# Fitting an antibody to a charged and aromatic surface of ISG20L2

How does an antibody grip a surface where charged side chains, aromatic rings and exposed backbone lie side by side? Covering nonpolar atoms is rewarding, but every polar group taken out of water needs a new partner. We meet this problem on the exonuclease ISG20L2 (UniProt Q9H9L3).

Our target: PRKMVAIDCEMVGTGPKGHVSSLARCSIVNYNGDVLYDEYILPPCHIVDYRTRWSGIRKQHMVNATPFKIARGQILKILTGKIVVGHAIHNDFKALQYFHPKSLTRDTSHIPPLNRKADCPENATMSLKHLTKKLLNRDIQVGKSGHSSVEDAQATMELYKLVEVEWEEHLARNPP

Our starting antibody Fv: VH: QVQLVQSGAEVKKPGASVKVSCKASGYTFTDYYMHWVRQAPGQGLEWVGWINPDSGGTFYAQKFRGRVTMTRDTSISTAYMELSRLRSDDTAVYYCARGDYYYGYEFDLWGRGTLVTVSS VL: QAVLTQPPSVSGAPGQRVTISCTGSSSNIGAGYDVHWYQQLPGTAPKLLIYDNSNRPSGVPDRFSGSKSGTSASLAITGLQAEDEADYYCQSYDSSLSAWVFGGGTQLTVL

Predicted complex (target, then binder):
């Protein structure tokens, strides 16, 4: 059976000078955009830089956040056996310390038919914000309080649906 | 059953190093942070740092950076704390304590402590 | 010295109520970080008494209770008993120090 979810993650800075990206929020939505998972996640290392302008993460969010190891287990149970859609999704998998099978992964930042629909060069890496505005007539990531991973996951699923039939057929003919 | 068993008391001279061990039993060692806390005679508790036994990642209180190293051996469920360039004011009981990984990082299980005496 | 401030000592008679205060700042308790309490009986390791401000672990009597407000926390002990004579420490996280921090400890004497 066709089961598809979209994922988006927000990261904070850990490690020396805050240069390591560590998972601090993860949102997963189903095909209809319903929220299946949305948790703040406590990194296993000290947070050096909350990166709040982009991440939306504040120290209060970490007070009762789900520890990384537990959150990772919960997330992987949801992803297992499903087609997982994301935008620049390799960053999300890196933060999860997990890489989903390529045959079940869909990255809206690297789908040439999606770029064509947006009147963008087929091989360009377009931001989620740009594609969402062009193709869905919706503004996301508005303001300076940071991104919403729920909003971004929902937008990612809607974008994929625009090219789903064509791209799934392409992948069937050209397995990764 | 669920317990932390620490190595025995140590007597050291200034400038030496000490390595204290903490063996976990009765729970999954890699699921919980291990913290180290010391208590000088007649004094309060002072946090030294933590190690994540799963990743090996560490974080030390600023006062101890450059002198403390925390390691672990997951095959024997044992955490270690090594403190170098010892001074007389490092004389303390050194505790390992399991941090609840889930919320709050409260220390719900403590070893009995290891007395380290630094004297000339 | 200690980041969190506790009175050095408190005393009470059997059956009475005592409270132990724990005063922090905007970088720890005031930033929303939880407060935990430990009991240390003479010659023993500390034992978790209260976690996440007000929760009791299994085996801790309900005469021990905790609360948090603003930049401070409080441990209350009702029905004081002789075996409650111990040192009590509060603990939280401090974002400016990037460290778990303890109060200086409070010696409880049961008269």
């Amino acid at each position: 059976p066709r089961k598809m979810v979209a994922i988006d993650c927000e990261m904070v800075g850990t490690g020396p000078k805050g240069h390591v990206s560590s998972l601090a929020r993860c949102s997963i939505v189903n095909y209809n955009g319903d929220v299946l998972y949305d948790e703040y996640i406590l990194p296993p290392c000290h947070i050096v830089d909350y990166r709040t302008r982009w991440s939306g993460i504040r120290k209060q969010h970490m007070v009762n956040a789900t520890p990384f190891k537990i959150a990772r287990g919960q997330i992987l149970k949801i992803l297992t056996g499903k087609i997982v859609v994301g935008h620049a999704i390799h960053n999300d998998f890196k933060a999860l310390q997990y890489f989903h099978p390529k045959s079940l992964t869909r990255d809206t930042s690297h789908i040439p038919p999606l770029n064509r629909k947006a009147d963008c060069p087929e091989n360009a890496t377009m931001s989620l914000k740009h594609l969402t505005k062009k193709l869905l007539n919706r503004d996301i990531q508005v303001g300076k309080s940071g991104h919403s991973s729920v909003e971004d996951a929902q937008a990612t699923m809607e974008l994929y649906k625009l090219v789903e039939v064509e791209w799934e057929e392409h992948l069937a003919r050209n397995p990764p | 059953q669920v317990q932390l068993v620490q190595s025995g008391a140590e007597v050291k001279k200034p400038g030496a190093s000490v390595k204290v061990s903490c063996k976990a039993s009765g729970y999954t060692f890699t699921d919980y942070y291990m913290h180290w806390v010391r208590q000088a005679p007649g004094q309060g508790l002072e946090w030294v740092g933590w190690i994540n036994p799963d990743s090996g990642g560490t974080f030390y209180a600023q006062k101890f950076r450059g002198r403390v190293t925390m390691t672990r051996d997951t095959s024997i469920s044992t955490a270690y704390m090594e403190l170098s360039r010892l001074r007389s004011d490092d004389t303390a009981v050194y505790y390992c304590a399991r941090g609840d990984y889930y919320y709050g990082y409260e220390f719900d299980l403590w070893g009995r402590g290891t007395l380290v005496t630094v004297s000339s | 010295q200690a980041v969190l401030t506790q009175p050095p000592s408190v005393s009470g008679a059997p059956g009475q109520r005592v409270t132990i205060s724990c005063t922090g700042s905007s970088s720890n308790i005031g930033a929303g970080y939880d407060v935990h309490w430990y009991q240390q009986l003479p010659g023993t390791a500390p034992k978790l008494l209260i976690y996440d401000n007000s929760n009791r672990p299994s085996g801790v009597p309900d005469r021990f209770s905790g609360s948090k407000s603003g930049t401070s926390a409080s441990l209350a002990i009702t029905g004081l008993q002789a075996e409650d004579e111990a040192d009590y420490y509060c603990q939280s996280y401090d974002s400016s120090l990037s460290a778990w921090v303890f109060g200086g400890g409070t010696q409880l004497t049961v008269l």

Numbering runs sequentially along each chain. A script chooses the replacements, and each trial is compared with the parent, the best design so far. All structures and binding effects here are computed, and none has been tested in an experiment.

## Trial 1

We begin with heavy-chain G57→D/Y102→S, in CDR-H2 and CDR-H3. The parent has no reliable placement on the target, so its contacts are unknown. Predicted binding stays equally poor. The variant cannot be placed reliably either, and we keep the starting design.

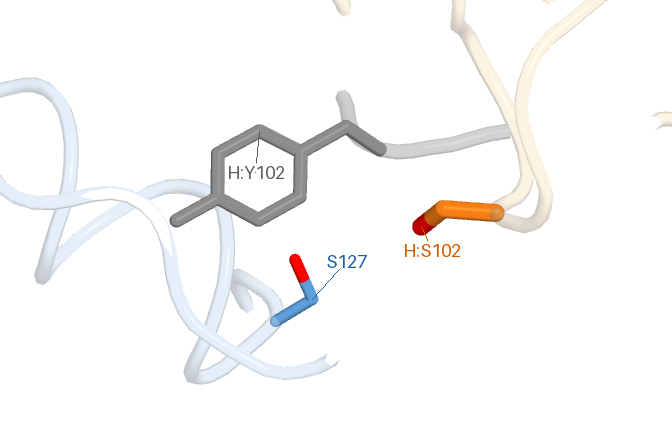
Heavy-chain Y102→S near target S127, with the old binder overlaid on the new pose, the old side chain gray, the new orange and the target blue. Throughout, dashed lines are the polar contacts of just the one model drawn; only those that persist from model to model count as bonds in the text.

## Trial 2

From the same start come heavy-chain N52→D in CDR-H2 and light-chain G32→D/S98→E in CDR-L1 and CDR-L3. The set is predicted to improve binding greatly and gives our new parent.

Each acid forms a salt bridge: heavy-chain D52 with target K94, light-chain E98 with target R72, and light-chain D32 with target R2. D32 also rests against target P101 and L104. Charge complementarity probably anchors the antibody, though we cannot separate the contributions.

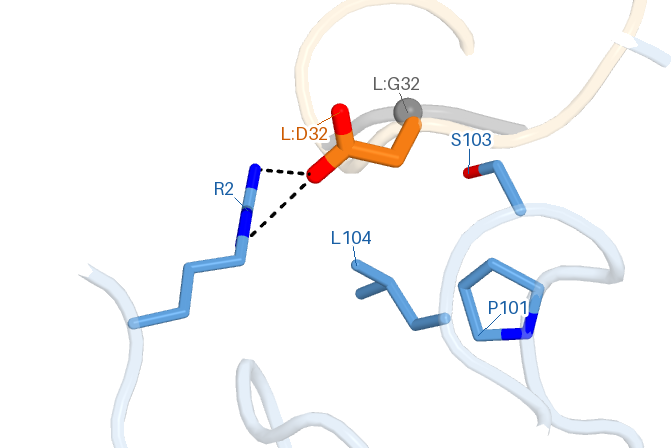
Light-chain G32→D near target R2, P101 and L104, with the old binder overlaid on the new pose.

## Trial 3

Next are heavy-chain R65→E/Y102→T and light-chain D32→G/S95→Y. Heavy-chain Y102 touches target H90 and H110 and hydrogen-bonds to D107, while light-chain D32 pairs with target R2. Framework R65 and CDR-L3 S95 make no lasting contact.

The combination is computed to be favorable, and we carry it forward. Heavy-chain T102 keeps only target H90, and salt bridges to target R2 and K102 disappear. However, light-chain Y95 now meets target T80, and light-chain Y33 meets target F99. This packing may outweigh the losses.

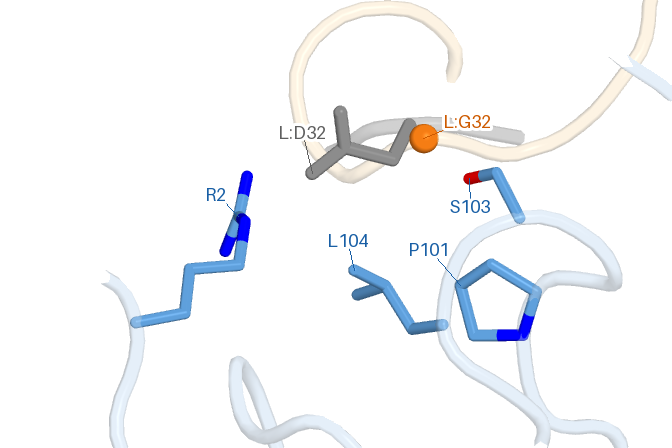
Light-chain D32→G beside target R2, P101, S103 and L104.

## Trial 4

Light-chain E98→Q alters the partner of target R72. It is predicted to impair binding severely, so the parent stays. The antibody no longer has a dependable placement. Glutamine is nearly glutamate's shape but neutral, which suggests that the charge is what matters.

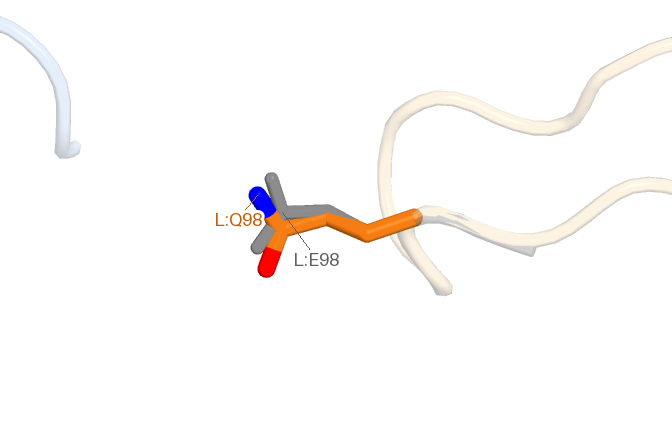
Light-chain E98→Q, with the old binder overlaid on the new pose and no target residue close enough to draw.

## Trial 5

Consider heavy-chain T102→S/Y103→F and light-chain Y95→F. The old residues respectively touch target H90, graze K102 and lean on T80. The result is computed to be strongly unfavorable, and we discard it.

All three new residues pack against those same partners, so the contacts do not explain the drop. The missing tyrosine hydroxyls might matter, but neither is tested alone.

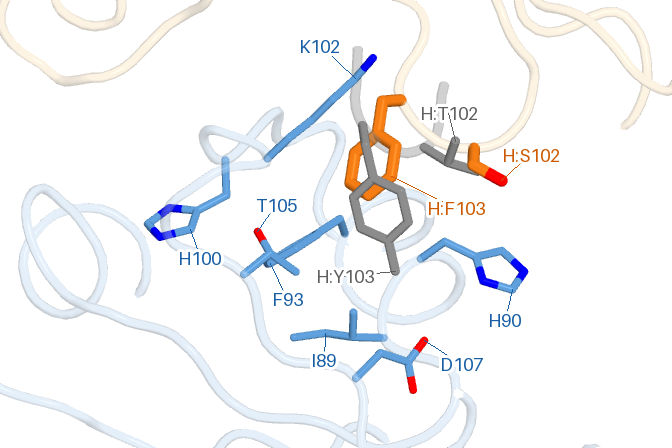
Heavy-chain T102→S/Y103→F near target H90, H100, K102 and D107.

## Trial 6

Now take heavy-chain T102→S/Y105→W and light-chain Y95→S. T102 and Y95 contact target H90 and T80; Y105, in CDR-H3, lies against target F99 and hydrogen-bonds to the H100 backbone.

These replacements are predicted to impair binding greatly and are dropped. No reliable complex emerges. Tryptophan may fit the tyrosine's niche poorly, or serine may be too small to reach target T80.

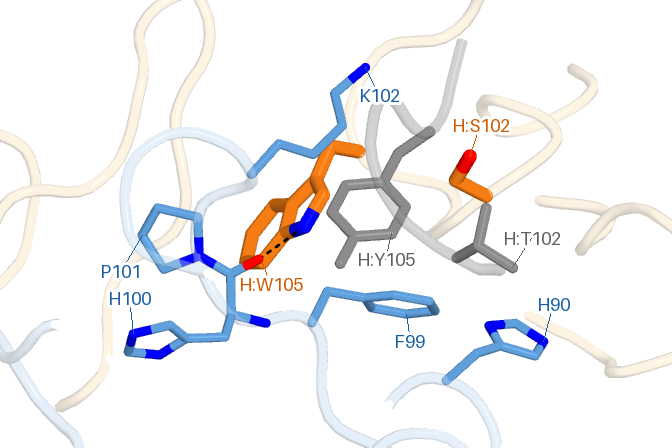
Heavy-chain T102→S/Y105→W near target H90, F99, H100 and K102.

## Trial 7

Heavy-chain T102→S now accompanies light-chain D34→E/H36→Y. T102 touches target H90. In CDR-L1, D34 only brushes target K102 and P176, and H36 has no stable partner.

The set is computed to be slightly favorable and joins the parent. Light-chain E34 packs against target P101 and K102 and hydrogen-bonds to the backbone of K102 and S103, plausibly because its extra methylene supplies the reach. Heavy-chain S102 retains target H90, while light-chain Y36 gains no partner.

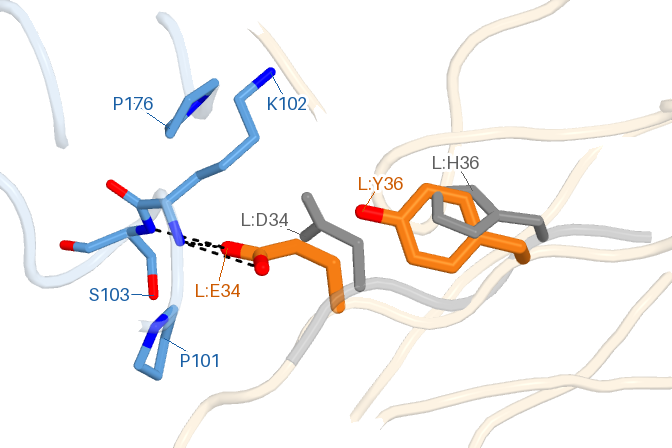
Light-chain D34→E/H36→Y with target P101, K102, S103 and P176.

## Trial 8

We turn to heavy-chain G99→H and light-chain E34→D/Y95→F. G99, in CDR-H3, has no regular contact; E34 holds the target's P101–S103 loop, and Y95 touches target T80.

Together they are predicted to impair binding, and the parent stands. Heavy-chain H99 reaches target F99 and light-chain F95 keeps target T80, but light-chain D34 loses the backbone hydrogen bonds. That loss is a plausible cause.

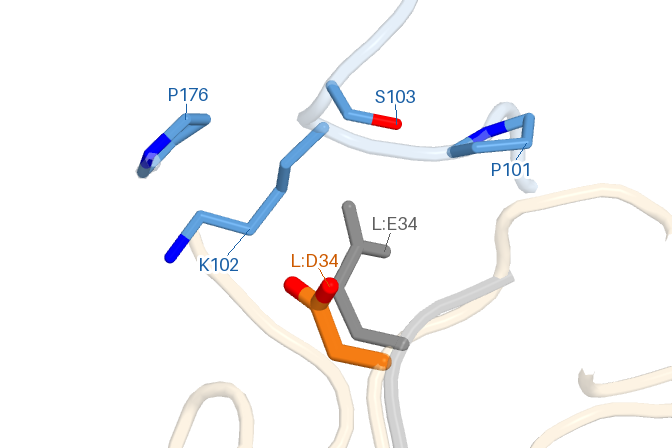
Light-chain E34→D beside target P101, K102, S103 and P176.

## Trial 9

Light-chain N55→K changes a CDR-L2 residue that skims target P176. Predicted binding is essentially unchanged, so we keep asparagine. The lysine sits near the likewise positive target K102, and light-chain E34 loses its packing with target P101. New contacts from heavy-chain Y103 to target I89 and D107 may compensate.

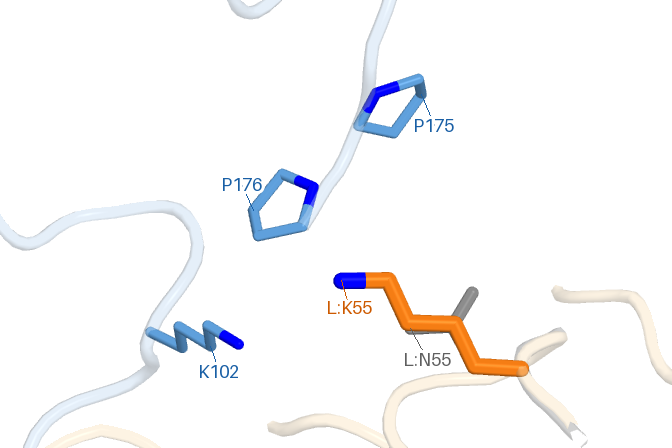
Light-chain N55→K near target K102, P175 and P176.

## Trial 10

Here heavy-chain T28→S, at a CDR-H1 position without steady contacts, joins light-chain E34→D/Y95→F, whose old residues engage target P101–S103 and T80. This is computed to be unfavorable and is set aside.

Light-chain F95 still meets target T80, but D34 merely grazes target K102. As in trial 8, the shorter acid is a suspect, although both trials also remove the Y95 hydroxyl.

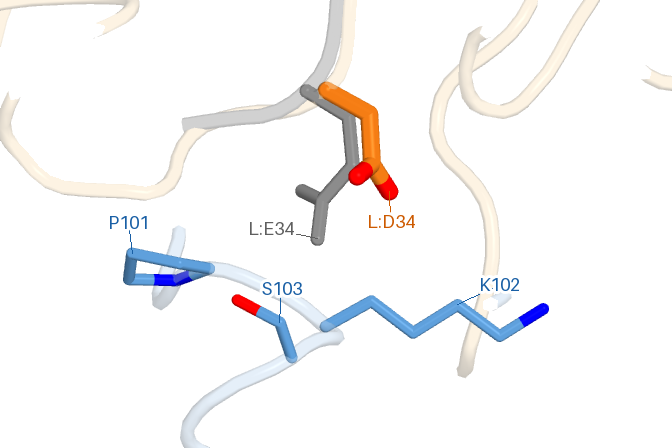
Light-chain E34→D beside target P101, K102 and S103.

## Trial 11

What about light-chain G32→A/Y95→I? Glycine scarcely reaches target P101 and S103, and tyrosine rests on target T80. The pair is predicted to improve binding, and we adopt both.

A32 nestles against target P101 and L104, while I95 contacts target Y98 as well as T80. Compact aliphatic groups probably suit these patches because they add packing without burying polar atoms.

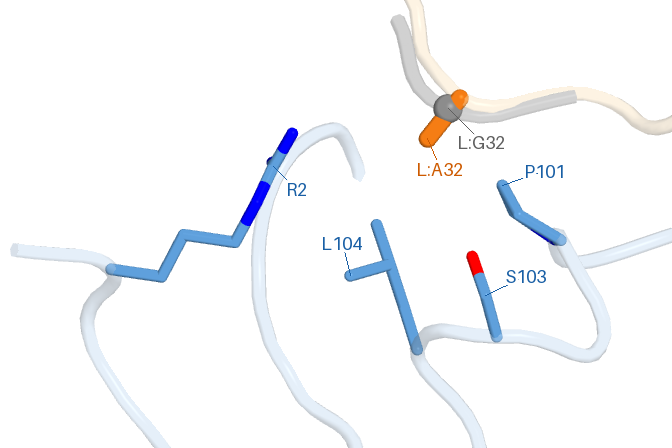
Light-chain G32→A among target R2, P101, S103 and L104.

## Trial 12

Heavy-chain Y103→N comes with light-chain E34→M. The Y103 backbone hydrogen-bonds to target K102, and E34 bonds to the target backbone at K102 and S103. The change is computed to be highly unfavorable, and we retain the parent.

Both new residues pack against target K102, but those hydrogen bonds vanish, as do others to target K94 and F99. Methionine likely cannot substitute for a carboxylate here, though the asparagine may share responsibility.

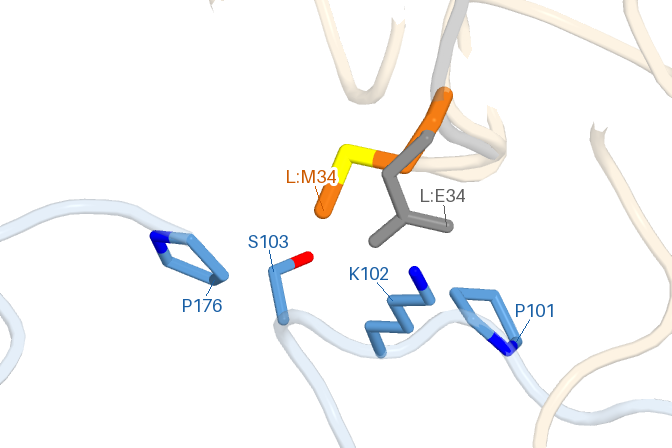
Light-chain E34→M beside target P101, K102, S103 and P176.

## Trial 13

We next see heavy-chain D31→N and light-chain S54→N/N55→K. D31, in CDR-H1, lacks a steady partner, and both CDR-L2 residues brush target P176. The computed effect is about neutral, so nothing is kept. Neither new asparagine engages the target, and light-chain K55 again approaches target K102. These positions appear peripheral.

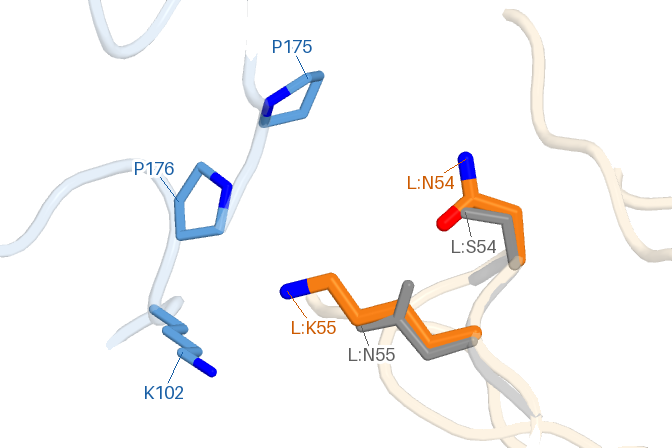
Light-chain S54→N/N55→K near target K102, P175 and P176.

## Trial 14

Heavy-chain S55→L/S102→W accompanies light-chain A31→M. S55, in CDR-H2, touches target V20; S102 touches target H90; and A31, in CDR-L1, skims target P101 and L104.

Predicted binding hardly moves, and the parent remains. The new residues contact target K94, H90 and T80, respectively. There seems to be room for bulk, but little net reward.

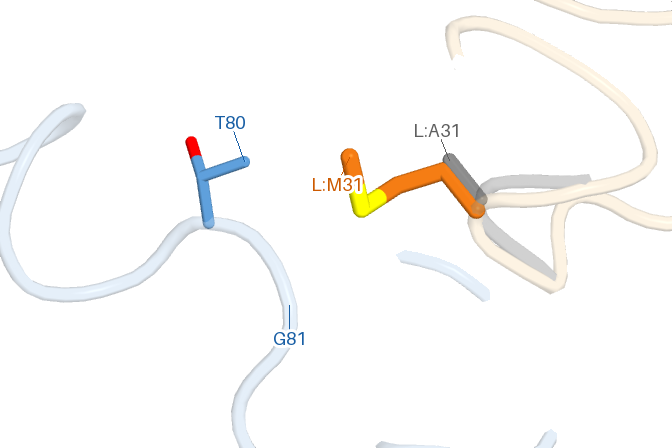
Light-chain A31→M near target T80 and G81.

## What the predictions favor

The best design comes from trial 11. It has a confidently modeled interface and is predicted to bind far better than the start. It carries heavy-chain N52→D/R65→E/Y102→S and light-chain G32→A/D34→E/H36→Y/S95→I/S98→E.

Its sequence: VH: QVQLVQSGAEVKKPGASVKVSCKASGYTFTDYYMHWVRQAPGQGLEWVGWIDPDSGGTFYAQKFEGRVTMTRDTSISTAYMELSRLRSDDTAVYYCARGDYSYGYEFDLWGRGTLVTVSS VL: QAVLTQPPSVSGAPGQRVTISCTGSSSNIGAAYEVYWYQQLPGTAPKLLIYDNSNRPSGVPDRFSGSKSGTSASLAITGLQAEDEADYYCQSYDISLEAWVFGGGTQLTVL

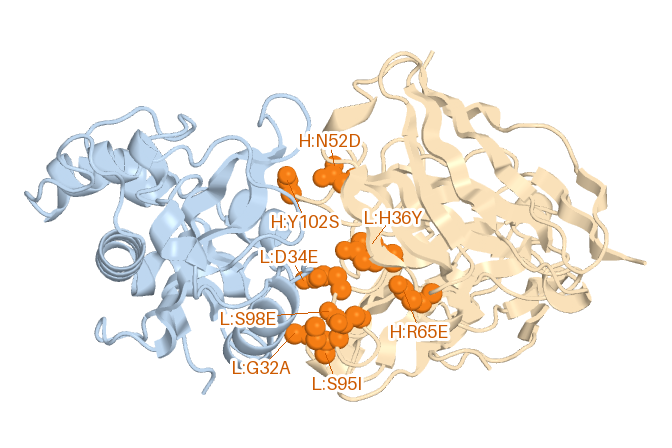
The final complex, with the target pale blue, the binder pale orange and side chains that differ from the start as orange spheres.

The predictions favor an aromatic center flanked by acids. Heavy-chain Y33, W50 and Y105 and light-chain Y33, Y93 and W100 gather around target F99. Heavy-chain D52 and D54 pair with target K94, and light-chain D52 with target K102. The acid at light-chain 98, facing target R72, has the clearest support, since it is tested alone.

Grouped replacements suggest the rest. The light chain does best with glutamate at 34 to reach the target backbone, alanine at 32 against target P101 and L104, and isoleucine at 95 against target T80 and Y98. A small residue suffices at heavy-chain 102.

The predictions argue against neutralizing light-chain E98 and, less conclusively, against shortening or neutralizing light-chain E34, putting phenylalanine or serine at light-chain 95, or replacing heavy-chain Y103 or Y105.